# Minibinder substitutions against a PqqD family protein

The target is a PqqD family protein from Bacteroidota.

Target sequence: MTGLKSVISHSPSVVTRKTGSEYVLVPIANNIADMNSVFTLNETGAFIWEQIDGKRNVEEIITELTKEYDIDITTAAADVMAFIEKMSKYLIIRE

Starting minibinder: SPKEEIERLLRELREAMREVRKEEIPPEKGAEKAFGILLRALQLIAQYSSIDPELEEEVFEATLKAVRFLRRKVREARRRRAAQQ

Backbone model:
């Protein structure tokens, strides 16, 4: 399947940190305009983001989501692929 | 040192936020100033591995608070100006 063997890492253009109950992402590549793009991730999004380590491929990330949330692989794959698409500008994808 | 620089930037941020809160500068000018300060602090965190975990947490909390406050203030200022036309 297209993309399952892709290895994904975080772009250096974003910094992230869990602060309190929120997982905060801050774009840093541009000047002041990127600060207006600060956002947070929900619990599932934060988990997926943390599995992206520049070593795991997409299939391995999907597997980790199934283990953490005890959900079927089809649901996990859909969630991971939607996350990657939404977050694509903050990710480096090696095909 | 990057720790001392971040501590200085946080002090400058608190002053900029105070100036907006007290209406001493327009919210748009305050956002430009505050976000510039925060961007520099976050770039230092990204550049150096592990400066001071509590200080780094403080920067991220300040970023979230500043973004939420200043976005609201800019929106309110725009509404006020639009209503006067």
């Amino acid at each position: 399947m297209t993309g399952l063997k892709s290895v994904i890492s975080h772009s250096p253009s974003v910094v992230t940190r869990k602060t309190g109950s929120e997982y905060v992402l801050v774009p840093i590549a541009n000047n002041i305009a990127d600060m207006n793009s600060v956002f947070t991730l929900n619990e599932t999004g934060a988990f997926i983001w943390e599995q992206i380590d520049g070593k795991r491929n997409v299939e391995e990330i999907i597997t980790e989501l199934t283990k953490e949330y005890d959900i079927d692989i089809t649901t996990a794959a859909a969630d991971v692929m939607a996350f990657i698409e939404k977050m694509s500008k903050y990710l480096i994808i090696r095909e | 040192s990057p720790k001392e620089e971040i501590e200085r930037l946080l002090r400058e941020l608190r002053e900029a936020m105070r100036e907006v809160r007290k209406e001493e500068i327009p919210p748009e000018k305050g956002a430009e100033k505050a976000f510039g300060i925060l961007l520099r602090a976050l770039q230092l965190i990204a550049q150096y591995s592990s400066i001071d975990p509590e200080l780094e947490e403080e920067v991220f909390e300040a970023t979230l608070k500043a973004v939420r406050f200043l976005r609201r203030k800019v929106r309110e200022a725009r509404r006020r100006r639009a209503a006067q036309q």

All structures and binding effects here are computed predictions, not experimental measurements.

Step 1. The binder changes F to G at position 60 and R to W at position 68, both in helix 3. The starting design has no reliable pose, so its residues have no assignable contacts. Swapped into it, the pair is predicted to impair binding. The pose stays uncertain, and glycine may weaken the helix.

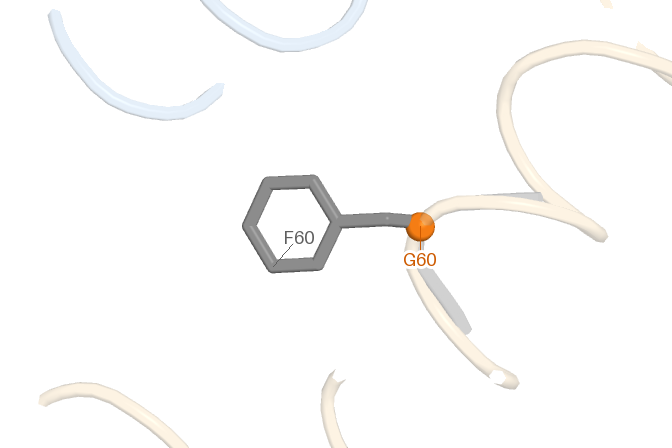
F to G at position 60, with the old binder overlaid on the new pose (old side chains are gray, new ones orange and target residues blue, though none is close enough to draw here). Throughout, dashed lines are the polar contacts of just the one model drawn; only those that persist from model to model count as bonds in the text.

Step 2. Helix 3 of the starting design takes T to R at position 63. The predicted binding outlook is negative. No dependable contacts emerge to explain why.

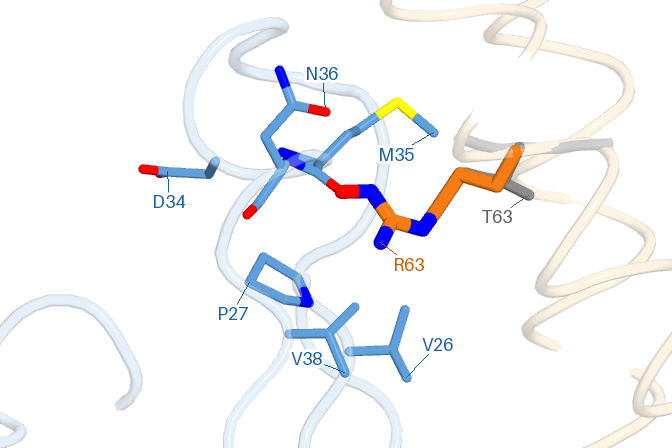
T to R at position 63, overlaid on the new pose, with target V26, P27, M35 and V38.

Step 3. The same site takes T to W at position 63. Introduced into the starting binder, tryptophan lowers the predicted affinity. Like arginine, this large side chain leaves the docking unresolved.

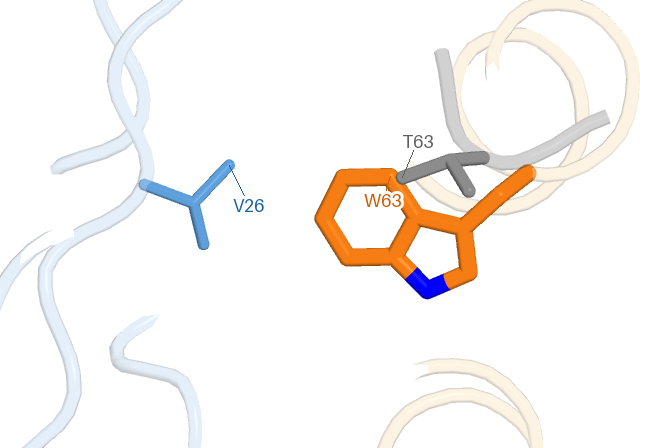
T to W at position 63, overlaid on the new pose, with target V26.

Step 4. The substitution is L to H at position 64, in helix 3. Its computed effect on binding is unfavorable. Histidine is more polar, but without a settled pose the cause is unclear.

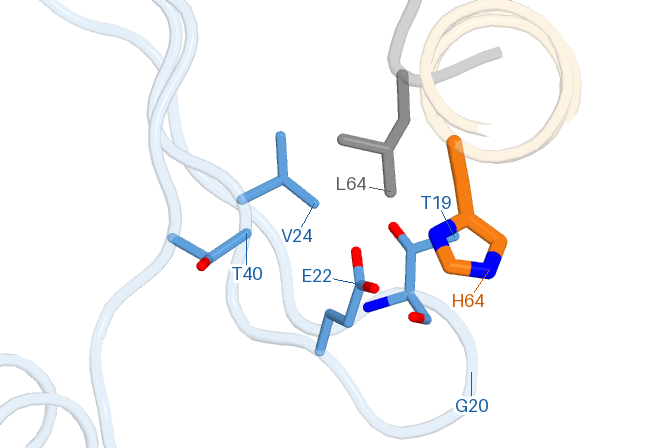
L to H at position 64, with target T19, E22 and V24.

Step 5. L to E at position 42, in helix 2, accompanies P to N at position 53, in helix 3. This variant is modelled to bind worse than the start. Its placement is uncertain, though trading a hydrophobic side chain for a charge may contribute.

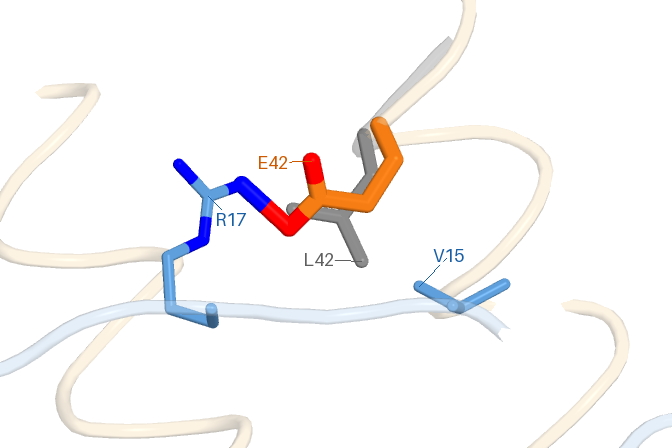
L to E at position 42, overlaid on the new pose, with target V15 and R17.

Step 6. Helix 2 takes L to D at position 39, while helix 3 takes F to E at position 60 and E to N at position 61. The set appears detrimental to predicted binding. No reliable pose results, and the two new acids may remove useful nonpolar surface.

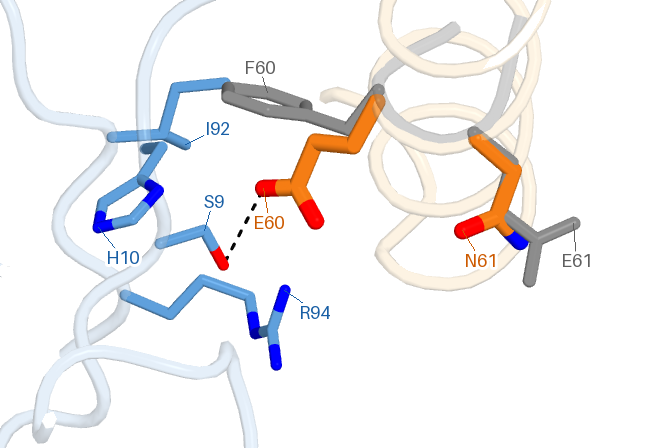
F to E at position 60 and E to N at position 61, overlaid on the new pose, with target S9, H10, I92 and R94.

Step 7. The substitution is E to L at position 32, in helix 2. Swapped into the best design so far, still the start, it is expected to weaken binding. There is no trustworthy interface from which to infer a reason.

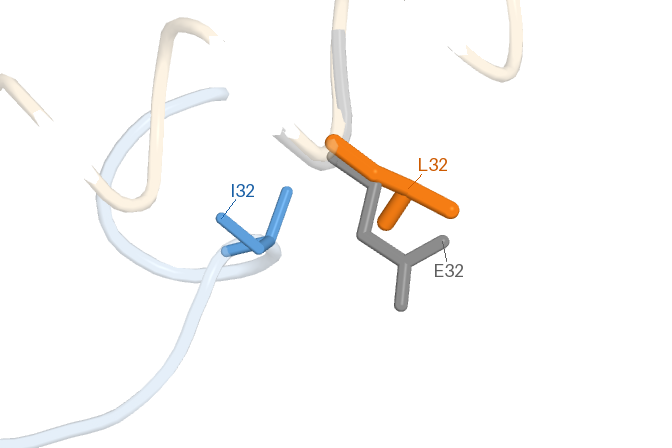
E to L at binder position 32, with target I32.

Step 8. F to M at position 35 and L to M at position 42, in helix 2, join F to Y at position 60. The computed outlook for binding is negative. These fairly conservative substitutions leave the pose undefined and the loss unexplained.

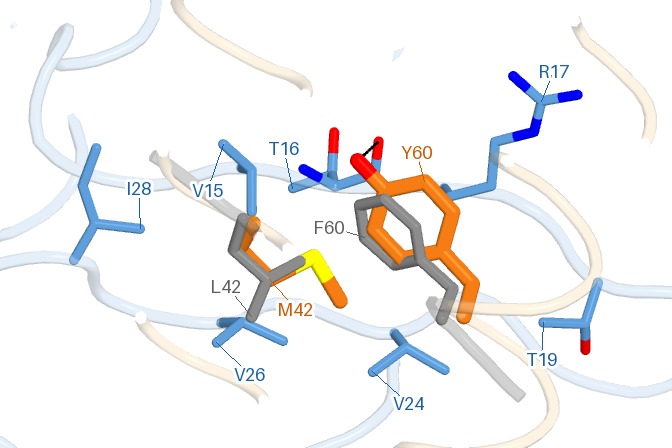
F to Y at position 60 and L to M at position 42, with target V15, R17, V24, V26 and I28.

Step 9. F to Y at position 35 comes with two helix 3 substitutions, E to R at position 57 and R to I at position 71. Together they compromise the predicted affinity. Docking remains uncertain, and none can be blamed individually.

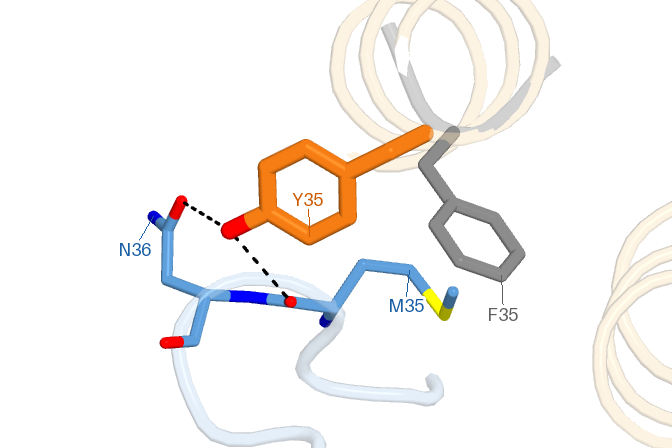
F to Y at binder position 35, overlaid on the new pose, with target M35 and N36.

Step 10. Helix 3 takes F to Q at position 60, E to A at position 61 and R to A at position 71. The modelled effect on binding is unfavorable. No firm contacts appear, though losing large side chains may leave less surface for binding.

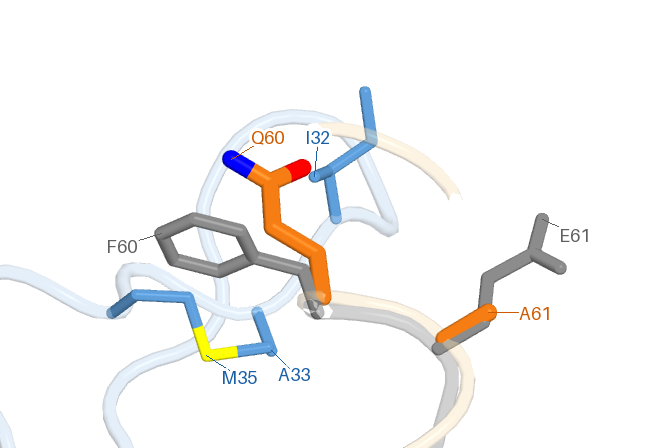
F to Q at position 60 and E to A at position 61, overlaid on the new pose, with target I32, A33 and M35.

Step 11. Helix 2 takes F to L at position 35 and Q to V at position 43, alongside F to L at position 60. This variant is predicted to bind worse than the start. Its pose is unresolved; leucine may be an inadequate replacement for the aromatic rings.

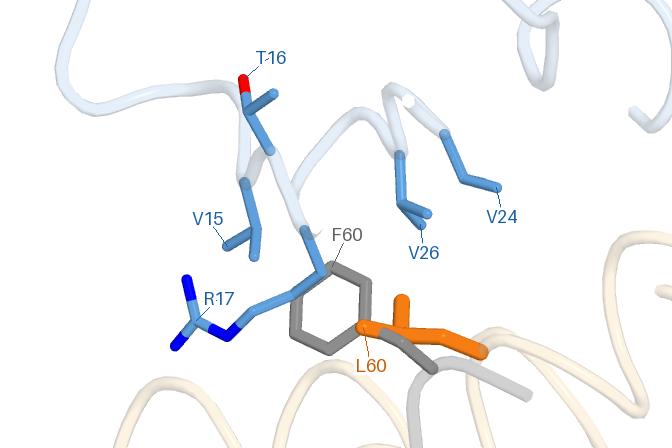
F to L at position 60, with target V15, T16, R17, V24 and V26.

Step 12. Helix 2 of the starting design takes Q to R at position 43. The substitution appears beneficial to predicted binding and is carried forward. The binder now has a defined pose, in which R43 hydrogen bonds to the backbone of target I28, A29 and N30, bonds to target N31 as well, and rests against I28. Arginine's reach and multiple hydrogen bond donors probably let it anchor this target loop in a way that the shorter glutamine cannot.

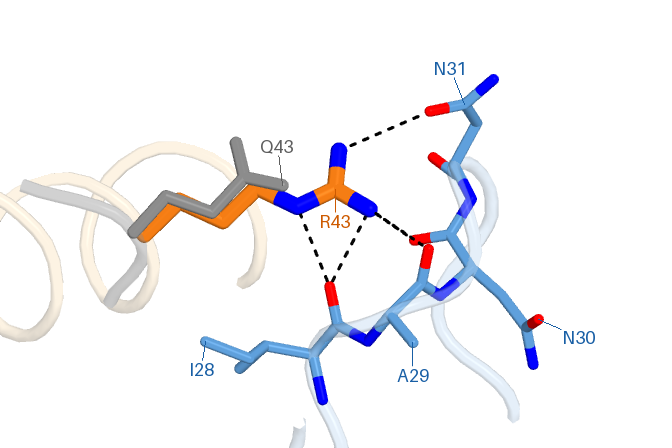
Q to R at position 43, with target I28, A29, N30 and N31.

Step 13. The substitutions are R to K at position 43, R to H at position 68 and R to W at position 71. Beforehand, binder R43 holds the target loop, R68 forms a salt bridge with target E22, and R71 hydrogen bonds to the backbone of target M35 and V38 while touching M35 and N36. Swapped into the best design so far, the trio severely impairs predicted binding and is dropped. The defined pose is lost. None of the replacements reproduces arginine's hydrogen bonding geometry, a plausible cause, but their separate costs are unknown.

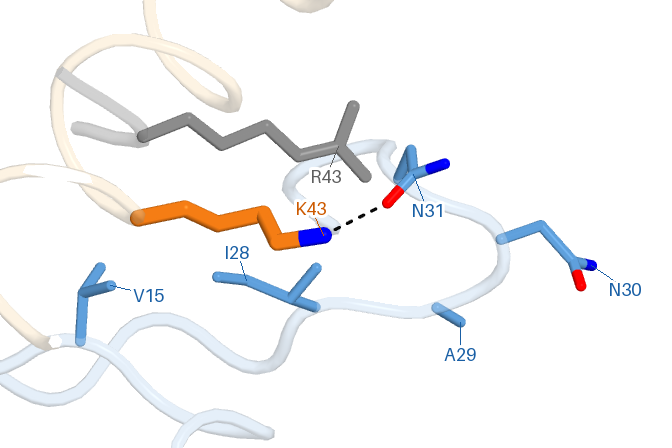
R to K at position 43, with target V15 and I28 through N31.

Step 14. The substitution is E to D at position 57, where the glutamate lies against target T19. The predicted binding outlook is positive, and D57 is kept. It forms a salt bridge with target R17, which binder E56 now also touches, while binder R71 loses its bond to the target V38 backbone. The charge is unchanged, so the shorter side chain probably positions the carboxylate better for R17.

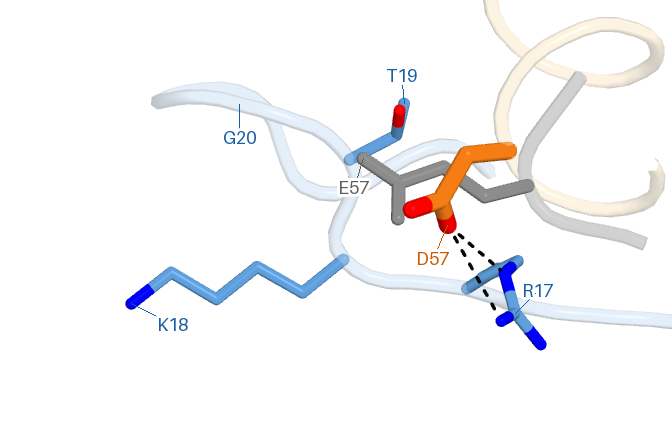
E to D at position 57, with target R17, K18, T19 and G20.

Step 15. E to A at position 4, in helix 1, accompanies E to K at position 32. Neither glutamate has a steady target contact. Introduced together, the substitutions greatly improve the predicted affinity, and both are kept. Binder A4 makes no stable contact, and K32 only grazes target A33. Elsewhere, binder F35 meets target D34, L70 meets target M35, and R71 regains the target V38 backbone, while E56 and L64 stop packing against target R17 and E22, respectively. The new residues' own contacts do not explain so large a gain. A less negative binder may sit more easily beside the target loop carrying D34, but neither substitution can be credited alone.

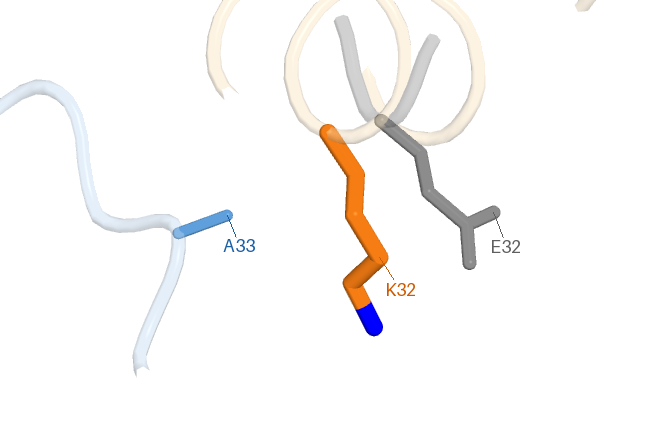
E to K at position 32, with target A33.

Step 16. The substitution is R to S at position 71, where arginine bonds to the backbone of target M35 and V38 and leans on M35. The computed effect on binding is unfavorable, so R71 stays. Serine makes no lasting contact, probably because it is too short. Packing also shifts: binder F35 trades target A33 and D34 for I32, and binder L38 and L42 meet target M35 as binder A31 leaves it.

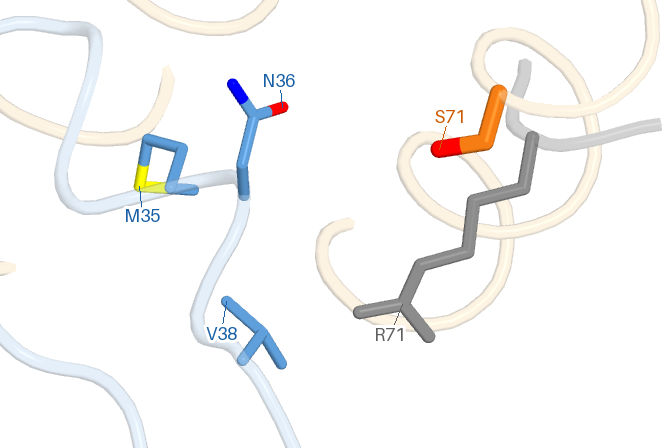
R to S at position 71, with target M35, N36 and V38.

Step 17. The binder takes R to I at position 43, P to D at position 53 and D to E at position 57. Beforehand, R43 bonds to the backbone of target I28 and N30, while target R17 has a hydrogen bond to the P53 backbone and a salt bridge with D57. This variant is modelled to bind far worse and is dropped. Binder D53 and E57 both pair with target R17, and E57 also bonds to target T19, but I43 merely brushes target I28. Binder A31 loses target M35, and F35 loses target A33 and D34. Removing the loop anchor is the likeliest cause, although reversing step 14 may contribute.

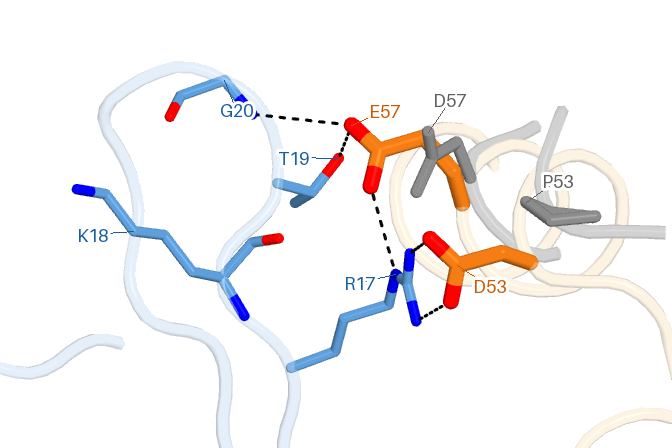
D to E at position 57 and P to D at position 53, with target R17 through G20.

Step 18. Helix 3 takes P to D at position 53, E to I at position 56 and F to Y at position 69. In the best design so far, target R17 bonds to the binder's P53 backbone and forms a salt bridge with E56, while F69 has no steady partner. The set appears beneficial to predicted binding and is kept. D53 retains the backbone bond and adds a salt bridge to target R17, and I56 lies against that same arginine. Y69 makes no steady contact, and binder L39 loses target A33. Plausibly D53 takes over the charge pairing while I56 covers the nonpolar stem of R17, though no substitution is tested alone.

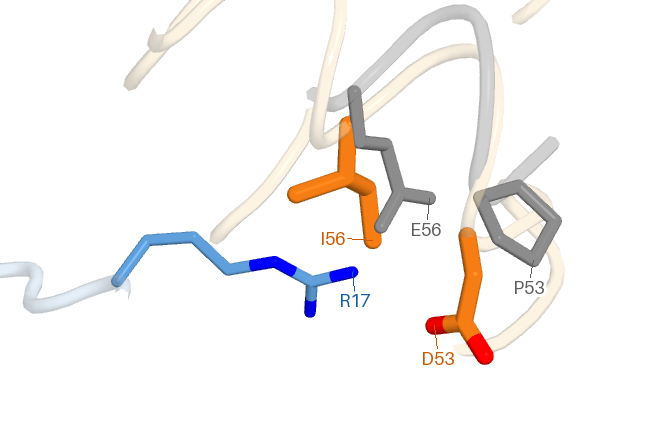
P to D at position 53 and E to I at position 56, with target R17.

The best design overall comes from step 18 and carries A4, K32, R43, D53, I56, D57 and Y69. It has a well-defined modelled interface and is predicted to bind far better than the start.

Final minibinder: SPKAEIERLLRELREAMREVRKEEIPPEKGAKKAFGILLRALRLIAQYSSIDDELIDEVFEATLKAVRYLRRKVREARRRRAAQQ

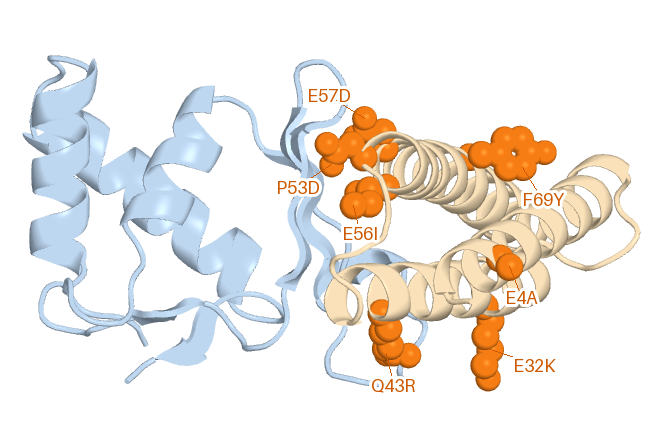
The final complex, with the target pale blue, the binder pale orange and side chains that differ from the start as orange spheres.

The predictions favor a binder with arginine at positions 43 and 71, each supported by a single substitution. R43 reaches the target backbone at I28 and N30, and R71 reaches it at M35 and V38. Around target R17, they favor a short acid at binder position 57 and, on the evidence of a combined change, aspartate at 53 with isoleucine at 56. Binder R68 adds a salt bridge to target E22.

Hydrophobic side chains supply the remaining contacts. Binder F60 and L42 cover the target strands around V15, V24 and V26, and L39 meets target I28. Binder A31, F35, V67, L70 and V74 surround target M35. Replacing the peripheral glutamates with A4 and K32 is strongly favored as a pair.

The predictions argue against shortening either anchoring arginine, and against leucine at 32, arginine or tryptophan at 63, and histidine at 64, although those three positions receive these residues only in a binder with no settled pose. Every variant replacing F35 or F60 also fares worse, always alongside other substitutions, so keeping both rings is the cautious choice.